Researcher: The target is a putative cupredoxin from Rosa chinensis: MLSATEARKYRVGGDLGWTIPPSGAATYASWASKYTFKVDKDLLGFDFKAGKNDVIVVTKENFDICNTTKPLYQYKGPVFPRAAISGTYYLTFSFAGHCAKGQKVAIYFAP

The starting binder is a nanobody: DVQLQASGGGSVQAGGSLRLSCVASQNVWDFFDVGWYRQVPGSQRERVALILIDKTDYAGSVEGRFTISRDNAKNSIYLQMNNLKPEDSAVYYCRAGDDGDYWGQGTQVTVSS

A model of the two together, with the target as the first chain:
Amino acid sequence: MLSATEARKYRVGGDLGWTIPPSGAATYASWASKYTFKVDKDLLGFDFKAGKNDVIVVTKENFDICNTTKPLYQYKGPVFPRAAISGTYYLTFSFAGHCAKGQKVAIYFAP
Amino acid sequence: DVQLQASGGGSVQAGGSLRLSCVASQNVWDFFDVGWYRQVPGSQRERVALILIDKTDYAGSVEGRFTISRDNAKNSIYLQMNNLKPEDSAVYYCRAGDDGDYWGQGTQVTVSS
């Protein structure tokens, strides 16, 4: 994909939304690989109902082992806040078992 | 409504240090996107230091000399400013941005050569 990046709101998972992916654990990584995300410009949207789902930010280590008990940040609203600092954000759902079943995504925001 | 109170400014000789503090009147419910800005009269506010979750970022002109930190228990952020230079003289503002855009009233830093 060429570099034509514009300010956009990306629906994480596309039409699937934010759920345990029926097609398997690579689903969200494959979705994320289609795009280049830019700090300050691009937003992530998570399509879920408040109170039944969330998005948490975890360390890389906890993302890899799916330890959701010590989140760095927890967001329950419909839009994840704008990333102002470049780097990789490791996102998952706080409910037990969901991370291990593939409800997780690593998103790199470029400068 | 959230109030941010900046303090810790003052006058210092070049090479000196100051530590700025910014206290929120209530939880800016995630302190998700907070930082320090500075402004010299007649110029636009410039970003000095940001802290976002577990990441920090600094303006090139202050990197290595300034350190931002956060204490969630006290609803506070700090800016440790070392090896200060006259060009660091400015009004320093803290900011918290997320569901709203909140700014502190500013604290003056004056560095004399």
């Amino acid at each position: 994909m060429l570099s034509a990046t514009e300010a956009r709101k990306y629906r994480v998972g596309g039409d699937l939304g934010w759920t345990i992916p029926p097609s398997g654990a690579a689903t969200y990584a494959s979705w994320a690989s289609k795009y280049t995300f830019k700090v300050d410009k691009d937003l992530l949207g998570f399509d879920f109902k408040a109170g039944k789902n969330d998005v948490i930010v975890v360390t890389k280590e906890n993302f890899d082992i799916c330890n959701t008990t010590k989140p760095l940040y927890q967001y329950k609203g419909p839009v994840f806040p704008r990333a102002a600092i470049s780097g990789t954000y490791y996102l998952t759902f706080s409910f037990a078992g969901h991370c291990a079943k593939g409800q997780k995504v690593a998103i790199y925001f470029a400068p | 409504d959230v109030q941010l109170q900046a303090s810790g400014g003052g006058s210092v000789q070049a090479g000196g240090s100051l530590r700025l503090s910014c206290v929120a009147s209530q939880n800016v419910w995630d302190f998700f996107d907070v930082g320090w800005y500075r402004q010299v009269p007649g110029s636009q506010r410039e970003r000095v230091a940001l802290i976002l979750i577990d990441k920090t970022d600094y303006a090139g002109s202050v990197e290595g000399r300034f350190t931002i930190s956060r204490d969630n228990a006290k609803n506070s952020i700090y800016l440790q400013m070392n090896n200060l230079k006259p060009e660091d003289s400015a009004v320093y503002y803290c900011r918290a941005g997320d569901d709203g855009d909140y700014w502190g009233q500013g604290t003056q830093v004056t560095v004399s050569s």

Numbering runs sequentially along each chain, not by an antibody scheme. How does the nanobody sit?

Modeller: The structures and binding outcomes here are all predicted, not measured. In CDR2, Leu50, Leu52, Lys55 and Asp57 gather around target Ile85, with Lys55 reaching the strand from Gly87 to Tyr89. Binder Ile53 lies against target Val57, Leu72 and Tyr73, and binder Asp54 against Leu72. In CDR1, Asp30 touches target Tyr73 and Phe32 covers target Phe80, Pro81 and Arg82. CDR3's Asp98 also meets Pro81, and framework Arg47 forms a salt bridge with target Asp40.

Researcher: Is Asp30Asn with Asp54Tyr a neutral change for binding?

Modeller: No, it's predicted to be very detrimental. The aspartates rest on target Tyr73 and Leu72, whereas the variant has no reliable placement. Losing two charges or adding a bulky ring could be responsible.

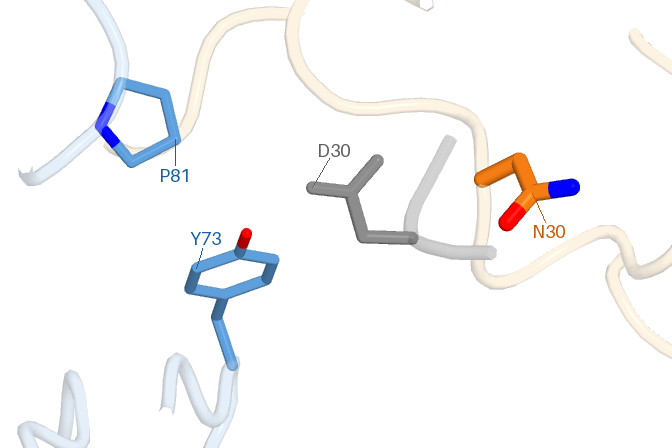
Asp30Asn overlaid on the earlier pose near target Tyr73 and Pro81, with the old side chain gray, the new one orange and target residues blue. These views use one predicted model apiece and draw its polar contacts as dashes; a bond that most other predictions lack is treated as absent in the text.

Researcher: Is binding lost with Phe32Gln and Asp98Thr?

Modeller: No, a gain is predicted, and this becomes the working design. Gln32 leaves the phenylalanine's patch to lie against target Tyr73 and Tyr75, hydrogen bonding to Tyr75 and the Arg82 backbone. Thr98 trades contact with target Pro81 for a hydrogen bond to Tyr73. Binder Asp30 now holds that tyrosine through a backbone hydrogen bond instead of packing, and Arg47 loses its salt bridge. The new polar bonds probably outweigh the losses, though neither substitution can be credited alone.

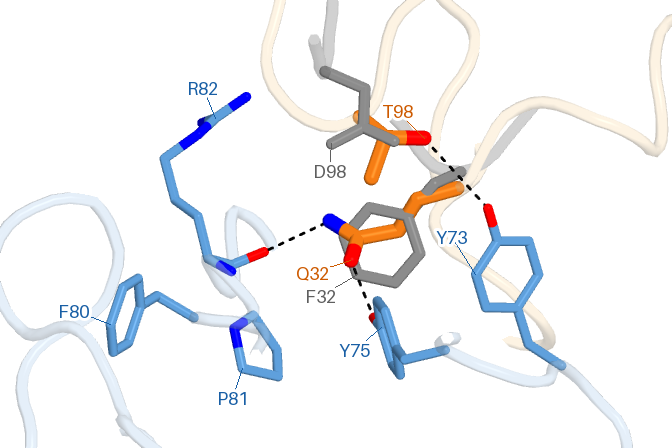
Phe32Gln and Asp98Thr with target Tyr73, Tyr75, Phe80, Pro81 and Arg82.

Researcher: Might the Asp30Ile and Phe31Leu variant be expected to bind more poorly?

Modeller: Yes, far poorer binding is expected. Binder Asp30 bonds to target Tyr73 through its backbone, and Phe31 only grazes that ring. The variant finds no convincing pose, perhaps because the pair reshapes CDR1.

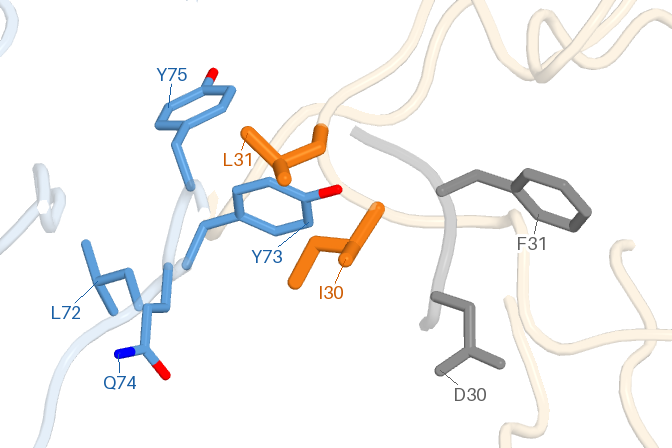
Asp30Ile and Phe31Leu overlaid on the earlier pose beside target Leu72, Tyr73, Gln74 and Tyr75.

Researcher: Should Ile51Ala with Arg95Asn be considered a gain-of-binding variant?

Modeller: No, it's predicted to lose heavily, with no dependable pose. Binder Ile51 hardly meets target Ile85, and Arg95 sits near the like charge of target Arg82, so the contacts don't explain it. Either substitution might weaken the loops' internal support.

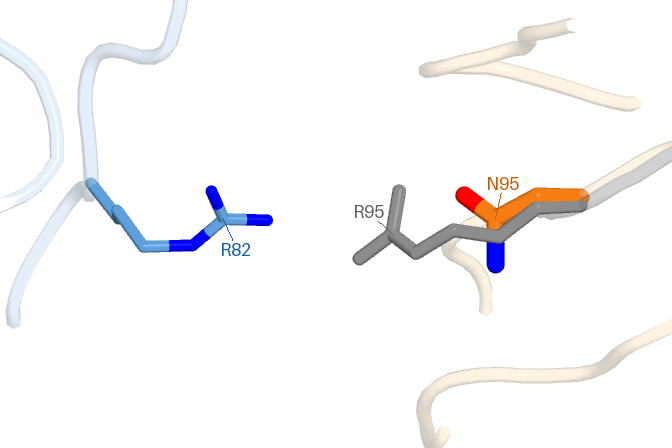
Arg95Asn overlaid on the earlier pose near target Arg82.

Researcher: Is Asp54Thr with Lys55Gln neutral?

Modeller: No, it's strongly detrimental in the prediction, and the placement becomes uncertain. Binder Asp54 touches target Leu72, while Lys55 stretches across Ile85, Gly87 and Tyr89 to hydrogen bond with the Thr88 backbone. The shorter, uncharged glutamine may not manage that, but the threonine could contribute too.

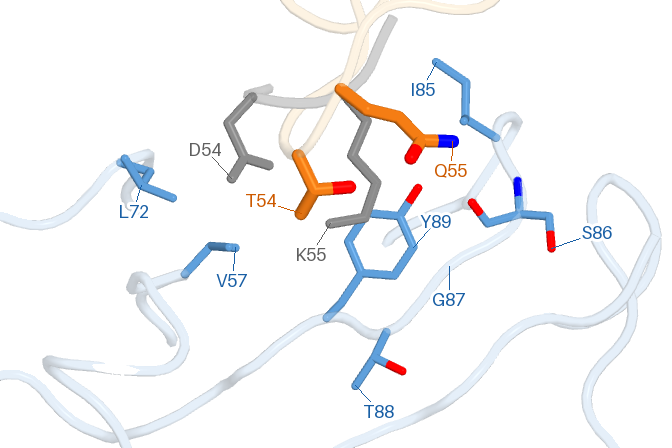
Asp54Thr and Lys55Gln overlaid on the earlier pose with target Val57, Leu72 and Ile85 through Tyr89.

Researcher: Does binding suffer with Ile53Pro and Thr98Ile?

Modeller: Yes, predicted binding declines steeply, and no credible complex emerges. Binder Ile53 covers target Val57, Leu72 and Tyr73, and Thr98 hydrogen bonds to Tyr73. Proline may distort CDR2, while isoleucine has no hydroxyl to offer the tyrosine.

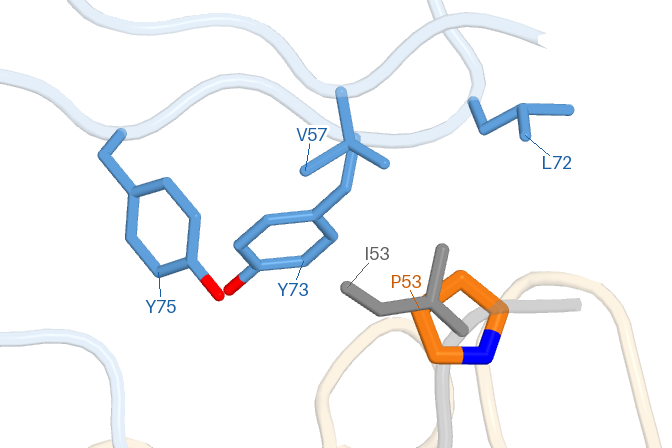
Ile53Pro overlaid on the earlier pose among target Val57, Leu72, Tyr73 and Tyr75.

Researcher: Would you expect poorer binding from Gln32Tyr, Ile51Trp and Asp54Phe together?

Modeller: Yes, much poorer binding is expected. Aromatic rings replace the glutamine that bonds to target Tyr75 and Arg82, the isoleucine skimming Ile85 and the aspartate on Leu72. The variant has no trustworthy pose, and crowding is a plausible cause.

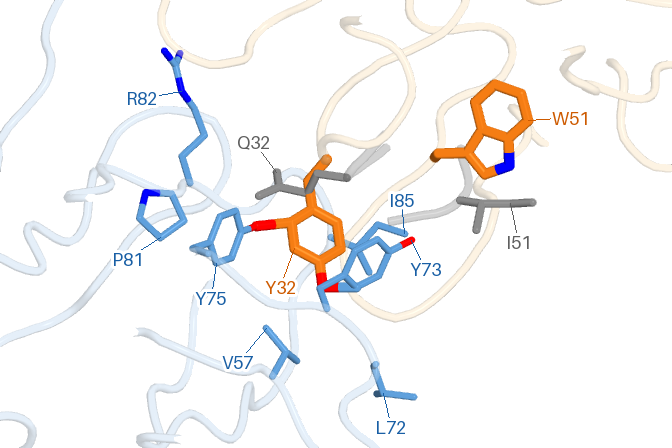
Gln32Tyr and Ile51Trp with target Val57, Leu72, Tyr73, Tyr75, Pro81, Arg82 and Ile85.

Researcher: Should Leu52Glu count as a gain-of-binding variant?

Modeller: Yes, it gains predicted binding and is carried forward. Like the leucine, this CDR2 glutamate lies against target Ala83, Ala84, Ile85 and Tyr89. It adds hydrogen bonds to the backbone of Ala84 and Ile85, and to Tyr89. The side chains there look hydrophobic, but the loop's backbone offers polar partners. Glutamate apparently serves both, packing with its stem and bonding with its carboxylate.

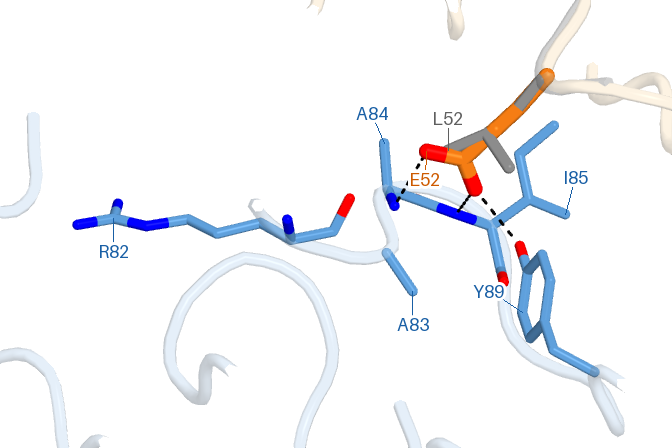
Leu52Glu with target Arg82, Ala83, Ala84, Ile85 and Tyr89.

Researcher: Is Asp99Gly neutral as far as binding goes?

Modeller: No, it's predicted to be highly detrimental. The CDR3 aspartate only brushes target Pro81, and glycine makes no lasting contact. That small difference doesn't account for the drop, though glycine might loosen the loop.

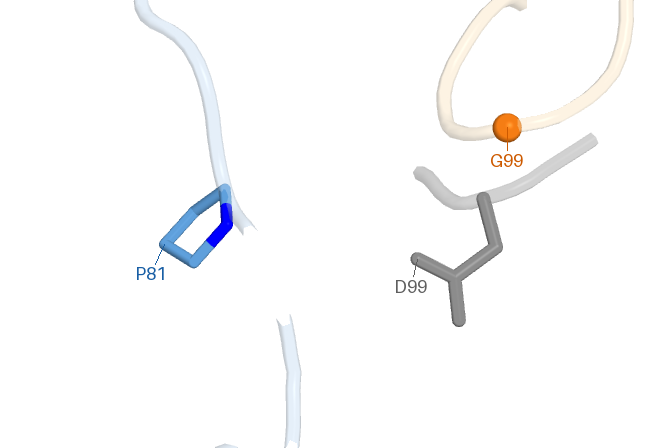
Asp99Gly near target Pro81.

Researcher: Is binding lost with Arg95Leu and Gly97Trp?

Modeller: No, it's predicted to improve, and both join the working design. Neither original CDR3 residue holds steady contact with the target, nor does Leu95, but Trp97 lies against target Arg82. An indole suits arginine's flat, positive group, and removing binder Arg95 may also ease repulsion. Their shares can't be separated.

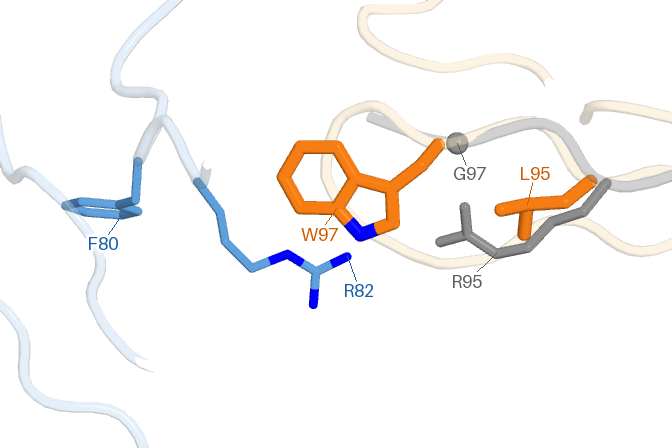
Arg95Leu and Gly97Trp with target Phe80 and Arg82.

Researcher: Might Thr56Ile be expected to bind more poorly?

Modeller: No, predicted binding is similar, and the working design keeps threonine. Both side chains just skim target Ile85, so the extra hydrophobic surface at this CDR2 position seems to go unused.

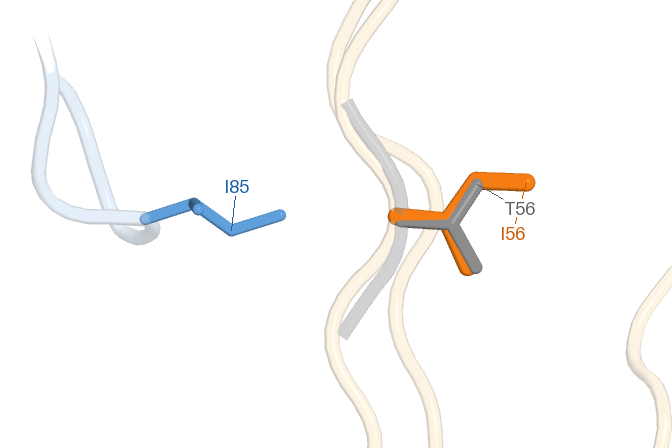
Thr56Ile beside target Ile85.

Researcher: Is Gln32Ile with Ile53Val a gain-of-binding variant?

Modeller: No, it loses binding in the prediction. Binder Ile32 still rests on target Tyr73 and Tyr75, but the hydrogen bonds to both tyrosines and the Arg82 backbone disappear. The smaller Val53 keeps target Val57 and Leu72 while giving up Tyr73 and Tyr89. In this setting, nothing appears to compensate.

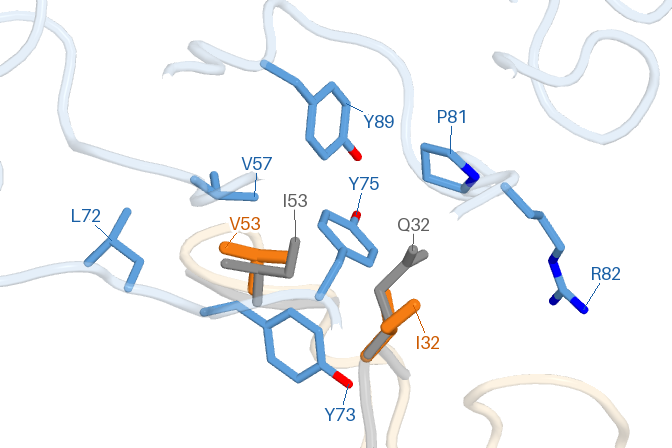
Gln32Ile and Ile53Val with target Val57, Leu72, Tyr73, Tyr75, Pro81, Arg82 and Tyr89.

Researcher: Is Ile53Gly with Lys55Arg a neutral change?

Modeller: No, it's predicted to do serious harm. Binder Arg55 preserves the lysine's contacts and adds a hydrogen bond to target Tyr89. Gly53, however, only grazes target Leu72 and Tyr73, leaving Val57 and Tyr89, and binder Asp30 and Gln32 lose their backbone bonds to Tyr73. Emptying that hydrophobic patch is the likelier cause.

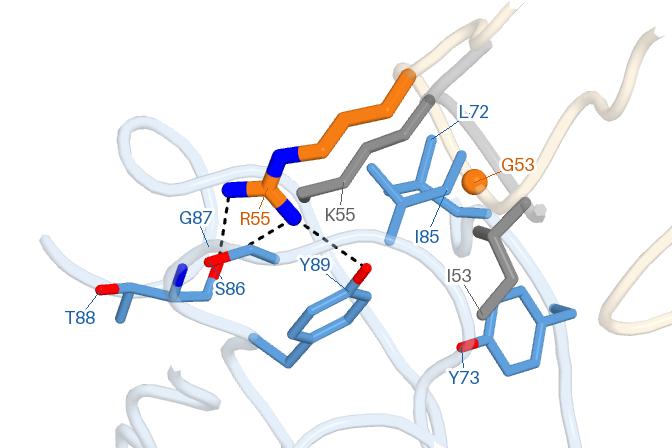
Ile53Gly and Lys55Arg with target Leu72, Tyr73 and Ile85 through Tyr89.

Researcher: Do we lose binding with Asp57Arg?

Modeller: Yes, predicted binding declines. Either CDR2 side chain rests on target Ile85, and binder Arg47 even regains its salt bridge with target Asp40. The contacts leave the decline unexplained, although the charge reversal may matter.

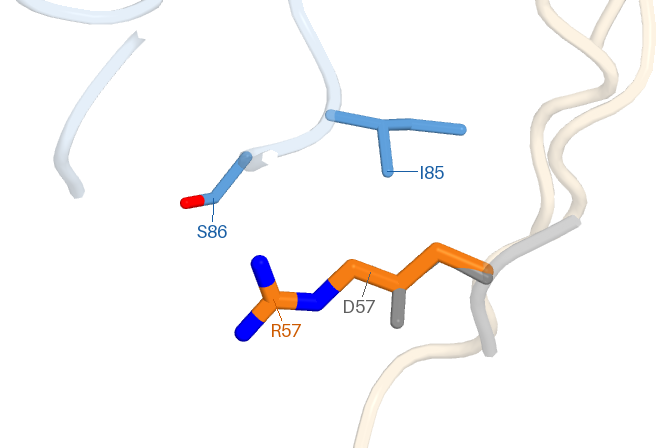
Asp57Arg beside target Ile85 and Ser86.

Researcher: Might Gln32Ile, Asp33Gly and Ile53Val together bind more poorly?

Modeller: No, they're predicted to bind better, and all three are kept. Binder Ile32 trades the glutamine's hydrogen bonds for packing on target Tyr73 and Pro81, and Asp30 loses its bond to Tyr73. Val53 holds target Val57, Leu72 and Tyr89. Binder Asp33 lightly touches target Ala84 and Gly33 makes no steady contact, but Trp97 now reaches Ala84 and hydrogen bonds to the Arg82 backbone.

The other two substitutions fare worse without Asp33Gly, so the glycine makes the difference in this combination, perhaps by giving the tryptophan room.

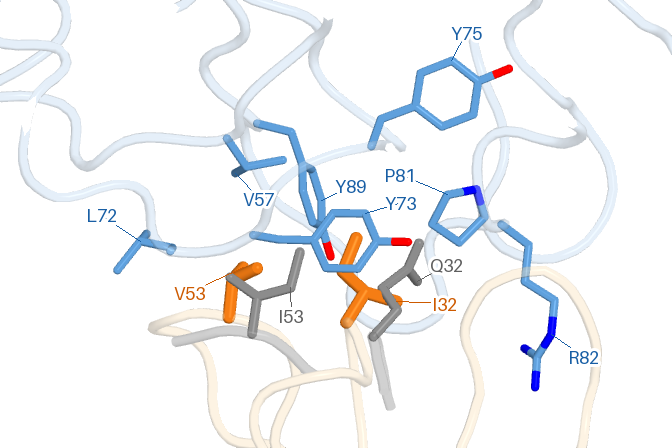
Gln32Ile and Ile53Val with target Val57, Leu72, Tyr73, Tyr75, Pro81, Arg82 and Tyr89.

Researcher: Should Asp30Leu with Thr98Asp be considered a gain?

Modeller: No, predicted binding is about level, so neither is adopted. Binder Asp30 scarcely meets target Tyr73, whereas Leu30 lies against target Lys76 and bonds to it through its own backbone. Binder Asp98 keeps the threonine's hydrogen bond to Tyr73, packs against it and forms a salt bridge with Lys76. Those additions may only repay the cost of displacing water from charged groups.

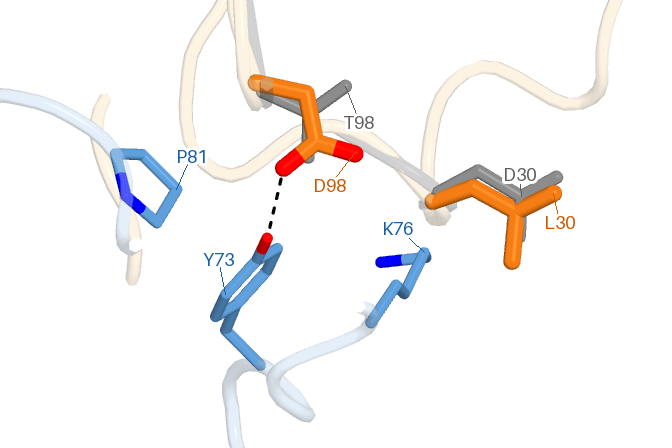
Asp30Leu and Thr98Asp with target Tyr73, Lys76 and Pro81.

Researcher: Is Lys55Thr a neutral change?

Modeller: No, it's predicted to be detrimental. Threonine keeps only target Ile85, losing Gly87, Tyr89 and the hydrogen bond to the Thr88 backbone. Binder Ile32 picks up target Phe80 and Tyr89 without making up the loss. With this substitution isolated, the lysine's long reach to the strand looks important.

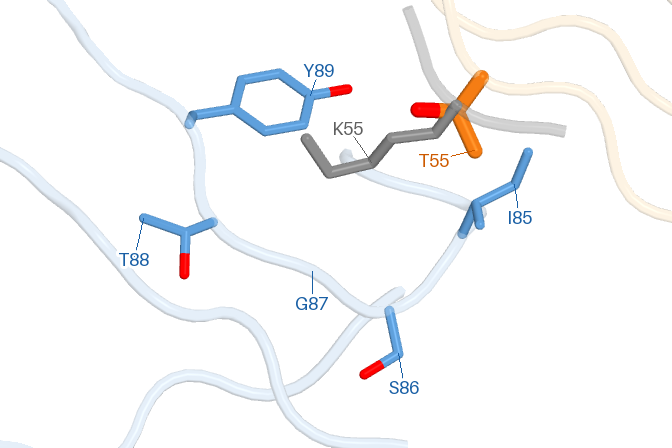
Lys55Thr with target Ile85 through Tyr89.

Researcher: Is binding lost with Ile32Pro, Glu52Leu and Asp101Ser?

Modeller: Yes, predicted binding falls sharply, with no reliable pose. Proline replaces the isoleucine on target Tyr73 and Pro81. Leucine can't make the glutamate's bonds to target Ala84, Ile85 and Tyr89, and serine can't replace CDR3 Asp101's salt bridge with target Arg82. Any of these could contribute.

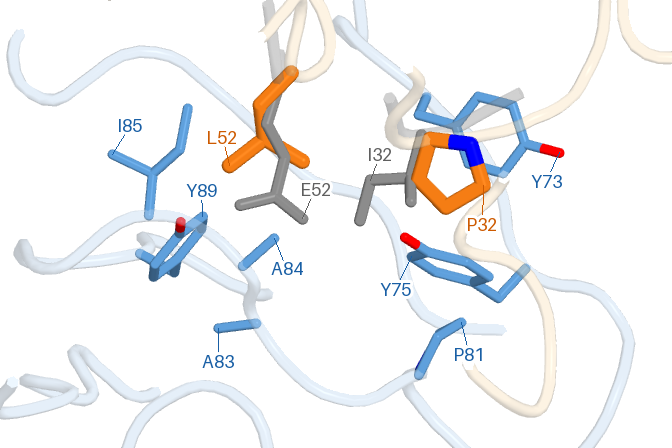
Ile32Pro and Glu52Leu with target Tyr73, Tyr75, Pro81, Ala83, Ala84, Ile85 and Tyr89.

Researcher: Which design comes out best overall?

Modeller: The one carrying Phe32Ile, Asp33Gly, Leu52Glu, Ile53Val, Arg95Leu, Gly97Trp and Asp98Thr. Its interface is confidently modelled, and it's predicted to bind far better than the start.

Its sequence is: DVQLQASGGGSVQAGGSLRLSCVASQNVWDFIGVGWYRQVPGSQRERVALIEVDKTDYAGSVEGRFTISRDNAKNSIYLQMNNLKPEDSAVYYCLAWTDGDYWGQGTQVTVSS

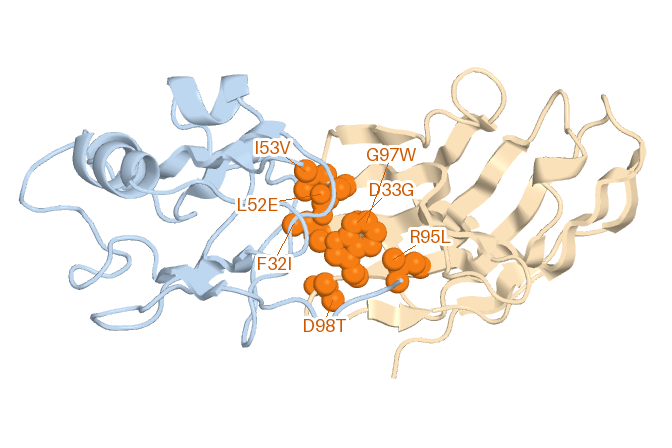
The whole final complex, with the target pale blue, the binder pale orange and side chains differing from the start as orange spheres.

Researcher: What does this target want from a binder?

Modeller: The predictions favor a CDR2 that combines packing with hydrogen bonds to the target's backbone. That means glutamate at binder position 52 for the loop at Ala84 and Ile85, a branched hydrophobic residue at 53 for target Val57 and Leu72, and a long side chain such as lysine at 55 to reach Thr88. Binder Leu50 and Asp57 flank target Ile85.

Around target Arg82 they favor the binder's Trp97, accompanied by Gly33 and Leu95, with Asp101 supplying a salt bridge. Target Tyr73 takes a hydrogen-bonding residue at binder position 98 and packing from 32, where isoleucine works alongside Gly33. Framework Arg47 pairs with target Asp40 in the final model.

They disfavor shortening binder Lys55, putting arginine at 57 or putting glycine at 99. Combinations with proline at 32 or 53, glycine at 53, or replacements at 51 or 54 also fare badly, though individual blame there remains uncertain.